The binder covered a mixed surface on ribosomal protein uL23 from the Microgenomates group: a largely hydrophobic patch, formed by segments near the two ends of the chain, and a stretch of strand and loop rich in arginine and lysine. All structures and binding outcomes here were computational predictions, not experimental measurements.

Target sequence: METSQILTRPIISEKSLNQAALGWYTFAVATQARKPEIKKAVEETFGVKVLAVKTMIVKGKKRRVGRRQRLITTSPWKKALVKLPTEQKIDLFEVKK

Starting binder, a three-helix miniprotein: QESEKERLAKKAWRILKYLYKKSKGKREYQLGFAEEMLDIAEKLGNKKYMKEAEEAYEEALNQ

A model of the two together, with the target as the first chain:
């Protein structure tokens, strides 16, 4: 699987930022992506070394949005946490001034 | 006075606004970031954040 097809987007939340302070960075990845593919994709995209990869499936949920209370239903998706060495960081999880 | 949890949520909000704007033209990315903004606004219980997140989500849907 191509590197560009593996990483979908960074996951930015209170929890993921807290985990980033501990060296764990969170991404949405292709559901079929395997840990070695995720490791390679992160290393190539950000120029970092990945020490460990954890994956899990996040269940979809329903939410009502807007004045019309439109019902949206999210599909299940794969979440990956990647561990970096303490001296390396991924800028997407930092706010630039 | 602001809790650590609230501080991190507001930091996440600022990052998401940046990423949402940078992903203009990429509907799937903007929808994902707007959904994360909705999560933060709901957790904070703030009407202004919620309105902004809902507008972002609807804007991405219409793209």
């Amino acid at each position: 699987m191509e590197t560009s097809q593996i990483l979908t987007r960074p996951i930015i939340s209170e929890k993921s930022l807290n985990q980033a302070a501990l060296g764990w960075y969170t991404f949405a990845v292709a559901t079929q992506a395997r840990k070695p593919e995720i490791k390679k994709a992160v290393e190539e995209t950000f120029g970092v070394k990945v020490l460990a990869v954890k994956t899990m499936i996040v269940k979809g949920k329903k939410r009502r949005v807007g004045r019309r209370q439109r019902l949206i239903t999210t599909s299940p998706w794969k979440k990956a946490l990647v561990k970096l060495p303490t001296e390396q960081k991924i800028d997407l999880f930092e706010v630039k001034k | 006075q602001e809790s650590e949890k609230e501080r991190l949520a507001k930091k996440a909000w600022r990052i998401l606004k940046y990423l949402y704007k940078k992903s203009k033209g990429k509907r799937e990315y903007q929808l994902g970031f707007a959904e994360e903004m909705l999560d933060i606004a709901e957790k904070l219980g703030n009407k202004k954040y919620m309105k902004e997140a809902e507008e972002a989500y609807e804007e991405a849907l219409n793209q």

Binder helix 1 lay over target I12, E14 and L17. Helix 2 ran from target R9 to K61 and R63, and helix 3 rested against target V65, G66 and I72. The starting design served as the first running best.

## Mutant 1

The binder changes were L to M at position 16, L to Y at 38, D to Y at 39 and L to E at 61. The mutant was far inferior by the score. It had no reliable docked structure, so its new contacts were unknown. The original leucines had lain by target I12, R63 and, faintly, R70, while binder D39 had formed salt bridges with target K61 and R63.

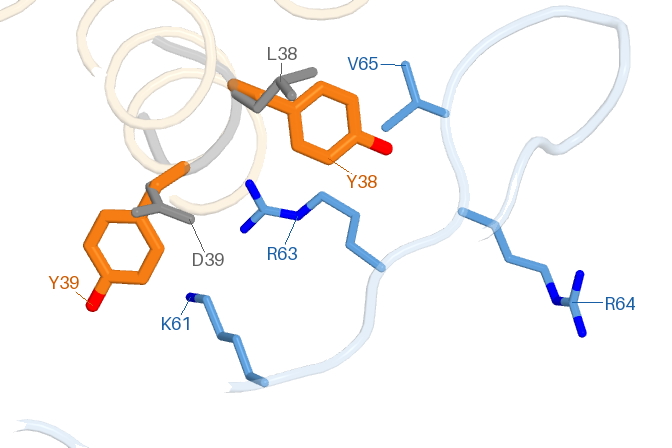
D to Y at 39 and L to Y at 38, overlaid on the earlier pose near target K61, R63 and V65, with old side chains gray, new ones orange and target residues blue. Only one of the repeated predictions is pictured each time, with dashes for its possible hydrogen bonds; the description keeps to bonds found in a majority of the models.

## Mutant 2

Next came L to D at position 8, F to Y at 33, L to F at 38 and L to N at 61. By the score, this set was far inferior. Binder L8 had packed against target E14 and N18, whereas aspartate lost N18 and put a negative charge beside E14. Binder Y33 kept target R9 but lost P10, F38 added V65, and N61 only grazed R70. Charge repulsion was a plausible cost, though it was not isolated.

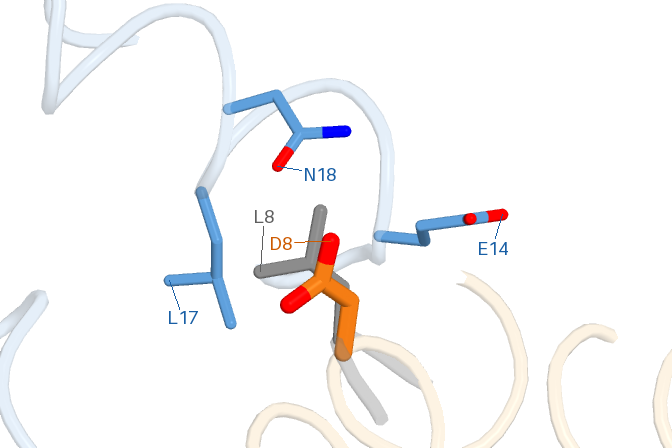
L to D at 8, beside target E14, L17 and N18.

## Mutant 3

Changing A to V at position 12, E to V at 36, Y to R at 57 and L to I at 61 gave a far inferior score. No trustworthy pose emerged. Binder A12 had nestled against target I12, S13 and L17, perhaps with little room for valine. The mutant also removed the acid that paired with target R9 and the ring that covered V65 and I72.

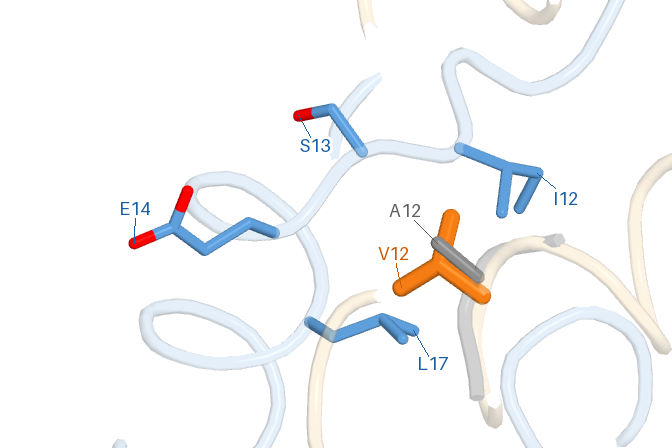
A to V at 12, overlaid on the earlier pose near target I12, S13 and L17.

## Mutant 4

K to R at position 51, in helix 3, left the score essentially level and was not kept. The lysine had no lasting target contact. The arginine came near the like charge of target R67, at no evident cost.

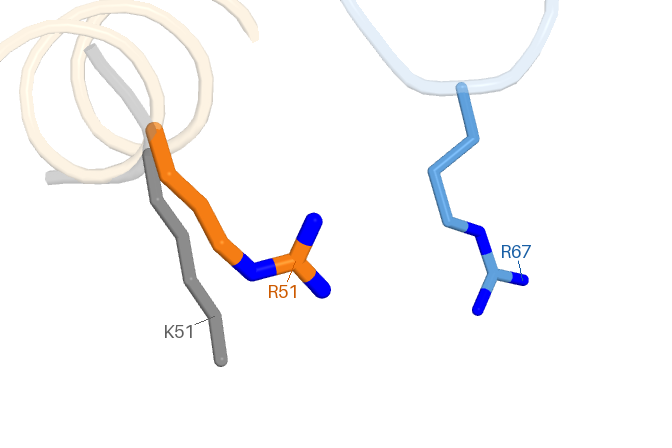
K to R at 51, near target R67.

## Mutant 5

On its own, D to Y at position 39 proved far inferior by the score. Tyrosine could lean on target R63 but could not replace the salt bridges to K61 and R63. Binder E36 also lost its bridge to target R9, and new contacts with target V65 and G66 did not compensate. This basic patch appeared to favor a charged partner over extra bulk.

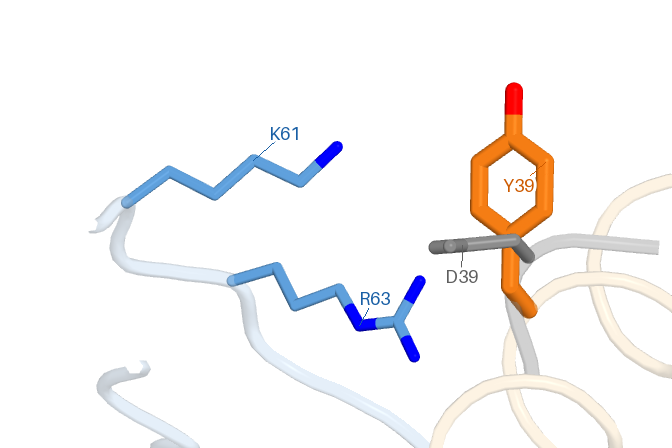
D to Y at 39, facing target K61 and R63.

## Mutant 6

The single change L to M at position 16 also scored as far inferior. Both side chains packed against target I12, but in the mutant binder A12 and I15 lost target L17, and I15 lost F93. The longer methionine may have unsettled helix 1, although these contacts did not fully explain so large a drop.

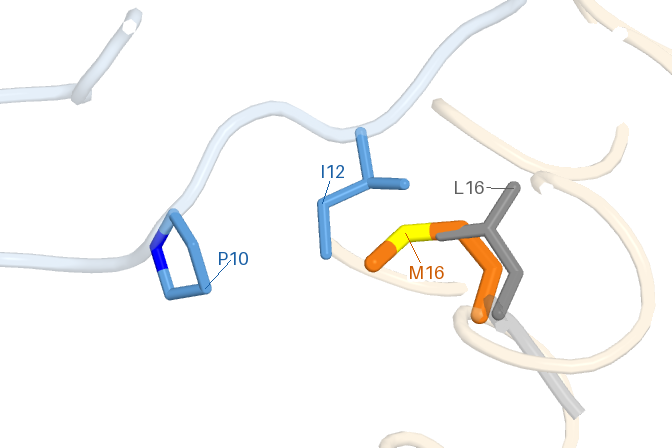
L to M at 16, beside target P10 and I12.

## Mutant 7

E to D at position 36 was superior by the score, and this mutant became the running best. Aspartate kept the salt bridge to target R9 and the hydrogen bond to the I12 backbone, giving up only the packing on I11. One possible reason for the gain is that a shorter, less flexible acid made the same polar contacts more economically.

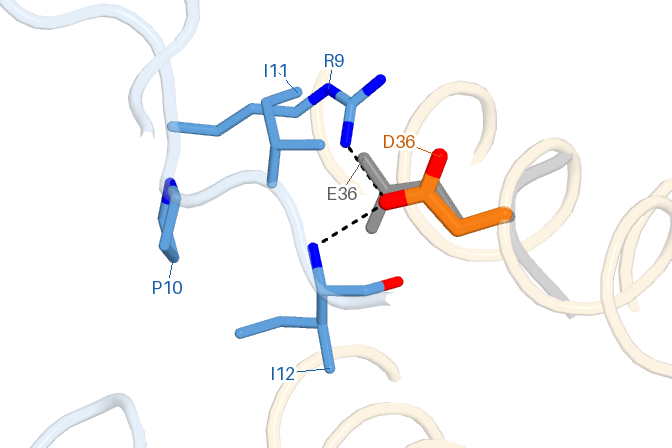
E to D at 36, with target R9, I11 and I12.

## Mutant 8

With A to N at position 9, the score was practically unchanged, and alanine stayed. Either residue merely brushed target E14. Binder A12 lost target L17 and binder D36 lost its hydrogen bond to the target I12 backbone, suggesting that neither contact was essential.

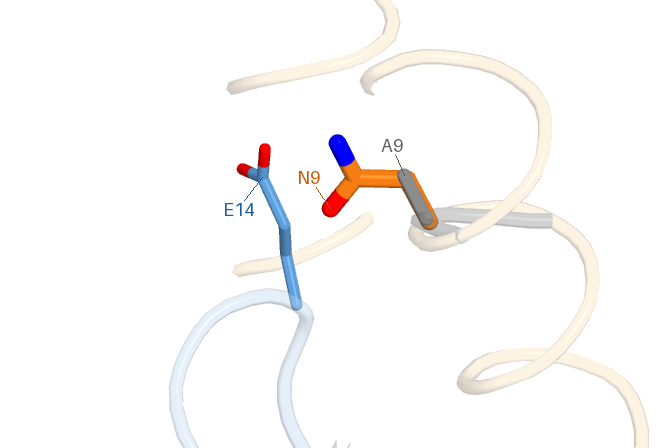
A to N at 9, near target E14.

## Mutant 9

Changing I to S at position 15 made the design far inferior by the score. The isoleucine had sat among target I12, L17, F93, E94 and V95. Serine barely reached that patch, and a small polar group probably left its hydrophobic surface poorly covered.

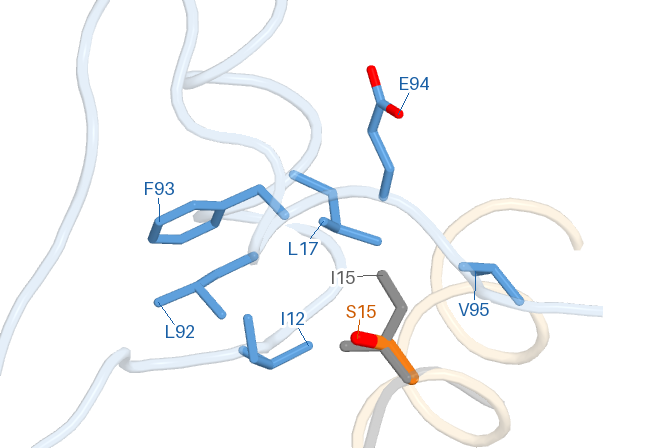
I to S at 15, among target I12, L17, F93 and V95.

## Mutant 10

This mutant combined L to K at position 8, L to Y at 16, F to L at 33 and D to T at 39. Its score was far inferior. Binder K8 gained a hydrogen bond to target N18, and Y16 bonded to the backbone of target P10 and I12. However, binder T39 traded its salt bridges for a hydrogen bond to target R63, L33 scarcely reached R9, and helix 1 lost packing on L17. The lost charge at 39 echoed mutant 5.

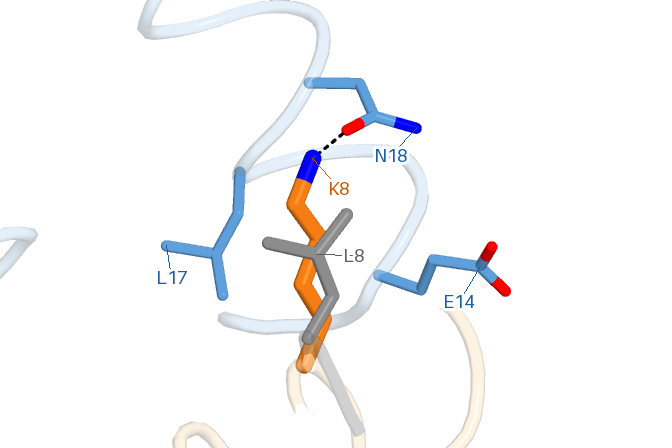
L to K at 8, beside target E14, L17 and N18.

## Mutant 11

L to H at position 8, I to V at 15, L to E at 16 and Y to F at 29 together scored as far inferior. The complex could not be modelled with confidence. Binder Y29 had only skimmed target T8, so the helix 1 changes were likelier causes: they reduced hydrophobic bulk and put an acid where leucine had met target I12.

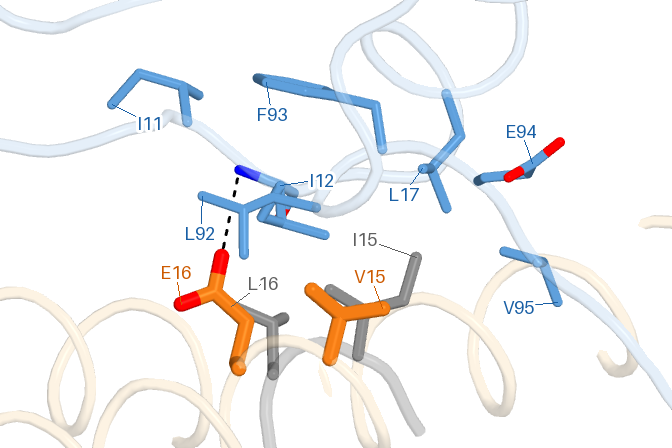
I to V at 15 and L to E at 16, near target I12, L17 and F93.

## Mutant 12

K to N at position 5 with E to W at 42 was inferior by the score. Binder K5 had rested on target E14, which asparagine hardly reached. Binder E42 had formed a salt bridge with target R63, while tryptophan found no stable partner. Both changes removed a complementary charge, so either could have been responsible.

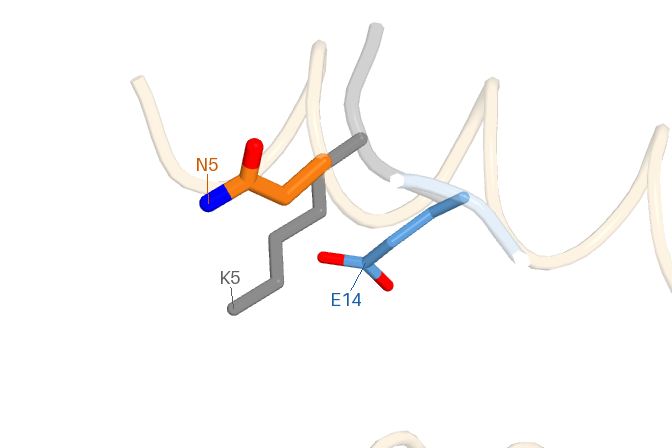
K to N at 5, near target E14.

## Mutant 13

For E to M at position 42 with E to R at 54, the score was again inferior. Methionine lost the bridge to target R63. Binder E54 had packed on target V65 and bonded to the G66 backbone, and arginine reached further, adding packing and hydrogen bonds at target R64 and Q69. Those gains may have been outweighed by replacing acids beside such a basic surface.

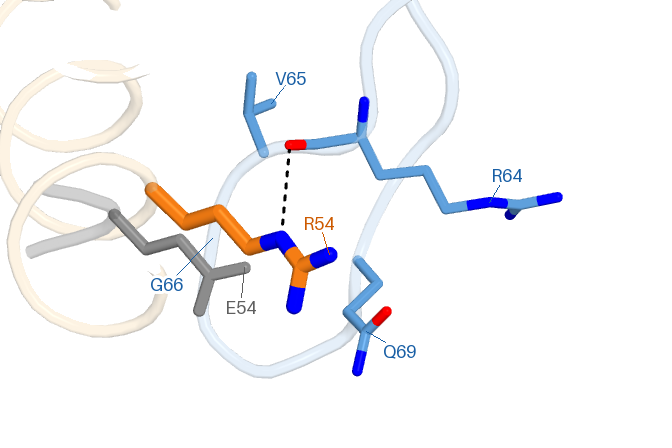
E to R at 54, along target R64, V65, G66 and Q69.

## Mutant 14

G to W at position 32 and E to Y at 35 roughly tied with the running best and were not adopted. Both positions had been in only light contact. Tryptophan now lay on target T8 and R9, and tyrosine on K61, R63, I72 and T74, while binder K11 gained a bridge to target E94. Binder D36, however, lost its bonds to target R9 and I12, so gains and losses may have cancelled.

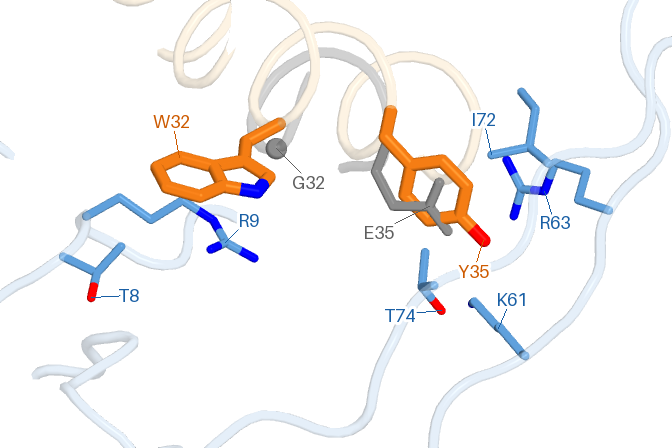
G to W at 32 and E to Y at 35, with target T8, R9, K61, R63, I72 and T74.

## Mutant 15

The changes were L to N at position 16, K to R at 51, E to L at 58 and L to E at 61. Superior by the score, the set was carried forward whole. Binder N16 replaced packing on target I12 with a hydrogen bond to its backbone, and E61 turned packing on target R70 into a salt bridge. Binder L58 grazed target V65 and R70, and R51 made no steady contact. The new polar pairings were plausible contributors, but neither was tested alone. Helix 1 shed some packing on target I12, L17 and F93 without preventing the gain.

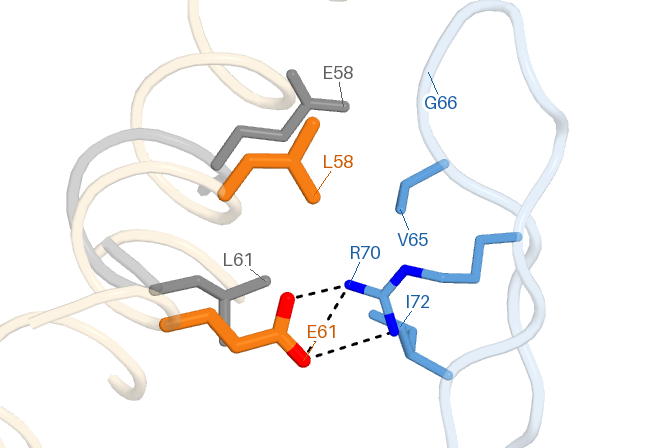
E to L at 58 and L to E at 61, near target V65 and R70.

## Mutant 16

L to N at position 8, I to V at 15, N to W at 16 and E to L at 54 produced a far inferior score. No dependable binding pose was found. The set removed the side chains that had bonded to the backbone of target I12 and G66, and weakened the hydrophobic character of binder positions 8 and 15. Tryptophan may also have crowded the target loop.

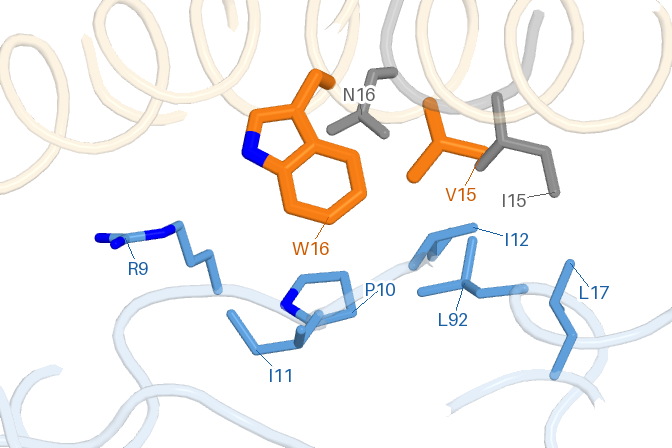
I to V at 15 and N to W at 16, near target P10, I12 and L17.

## Mutant 17

Pairing L to F at position 8 with E to W at 54 was inferior by the score. Phenylalanine extended the contact from target E14 to L17 and N18. Tryptophan covered target V65 and G66 but lost the hydrogen bond to the G66 backbone. That bond, or the acid's charge, may have been worth more than the added packing.

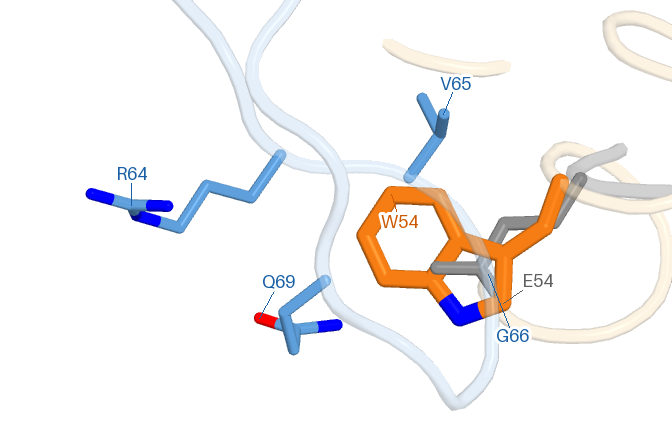
E to W at 54, against target V65 and G66.

## Mutant 18

L to Y at position 19 with Y to E at 29 scored as superior, and both were kept. Binder L19 had hardly reached target P10 and I12, whereas tyrosine packed on P10 and L92 and hydrogen-bonded to the L92 backbone. Binder E29 left a faint contact with target T8 to lie against R9, a suitable neighbor for an acid, though no salt bridge formed. Binder Y18, G32 and L58 also gained contacts, with target K96, R9 and V65 respectively. The credit could not be divided between the changes.

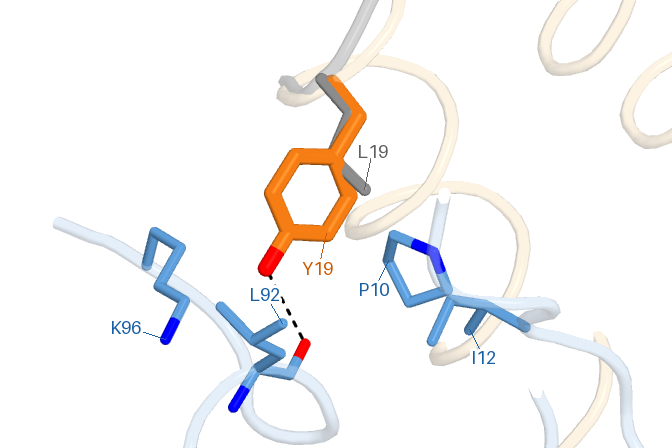
L to Y at 19, with target P10, I12 and L92.

## What the target favored

Mutant 18 was the best overall, far superior to the start by the score and with a confidently predicted interface. It carried the changes from mutants 7, 15 and 18.

Final binder: QESEKERLAKKAWRINKYYYKKSKGKREEQLGFAEDMLDIAEKLGNKKYMREAEEAYLEAENQ

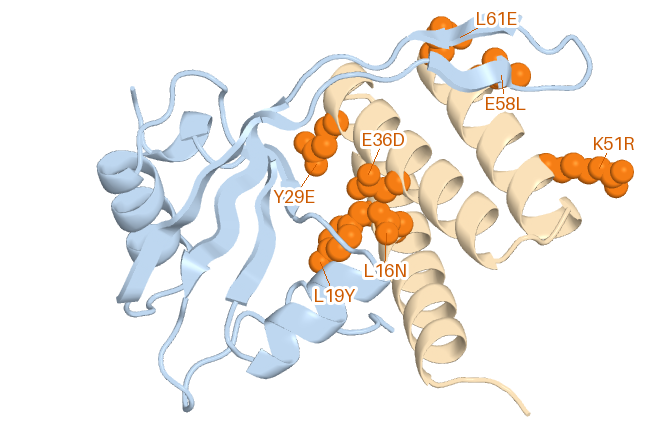
The final complex, with the target pale blue, the binder pale orange and side chains that differ from the start as orange spheres.

The predictions favored acids facing the target's basic residues: binder D36 at R9, D39 at K61 and R63, E42 at R63 and E61 at R70. Single changes supported D36 and D39, while the evidence for the others came from combinations. At the hydrophobic patch around target I12 and V95, the predictions favored a substantial nonpolar side chain, binder I15, with L8, A12 and F33 retained nearby.

The best design also met exposed target backbone with hydrogen-bonding side chains: binder N16 at I12, Y19 at L92 and E54 at G66. The predictions argued against serine at binder position 15, methionine at 16 and losing the acid at 39. More tentatively, they disfavored an acid beside target E14 and replacing binder E42 or E54, even with larger residues that, at position 54, could touch more of the target.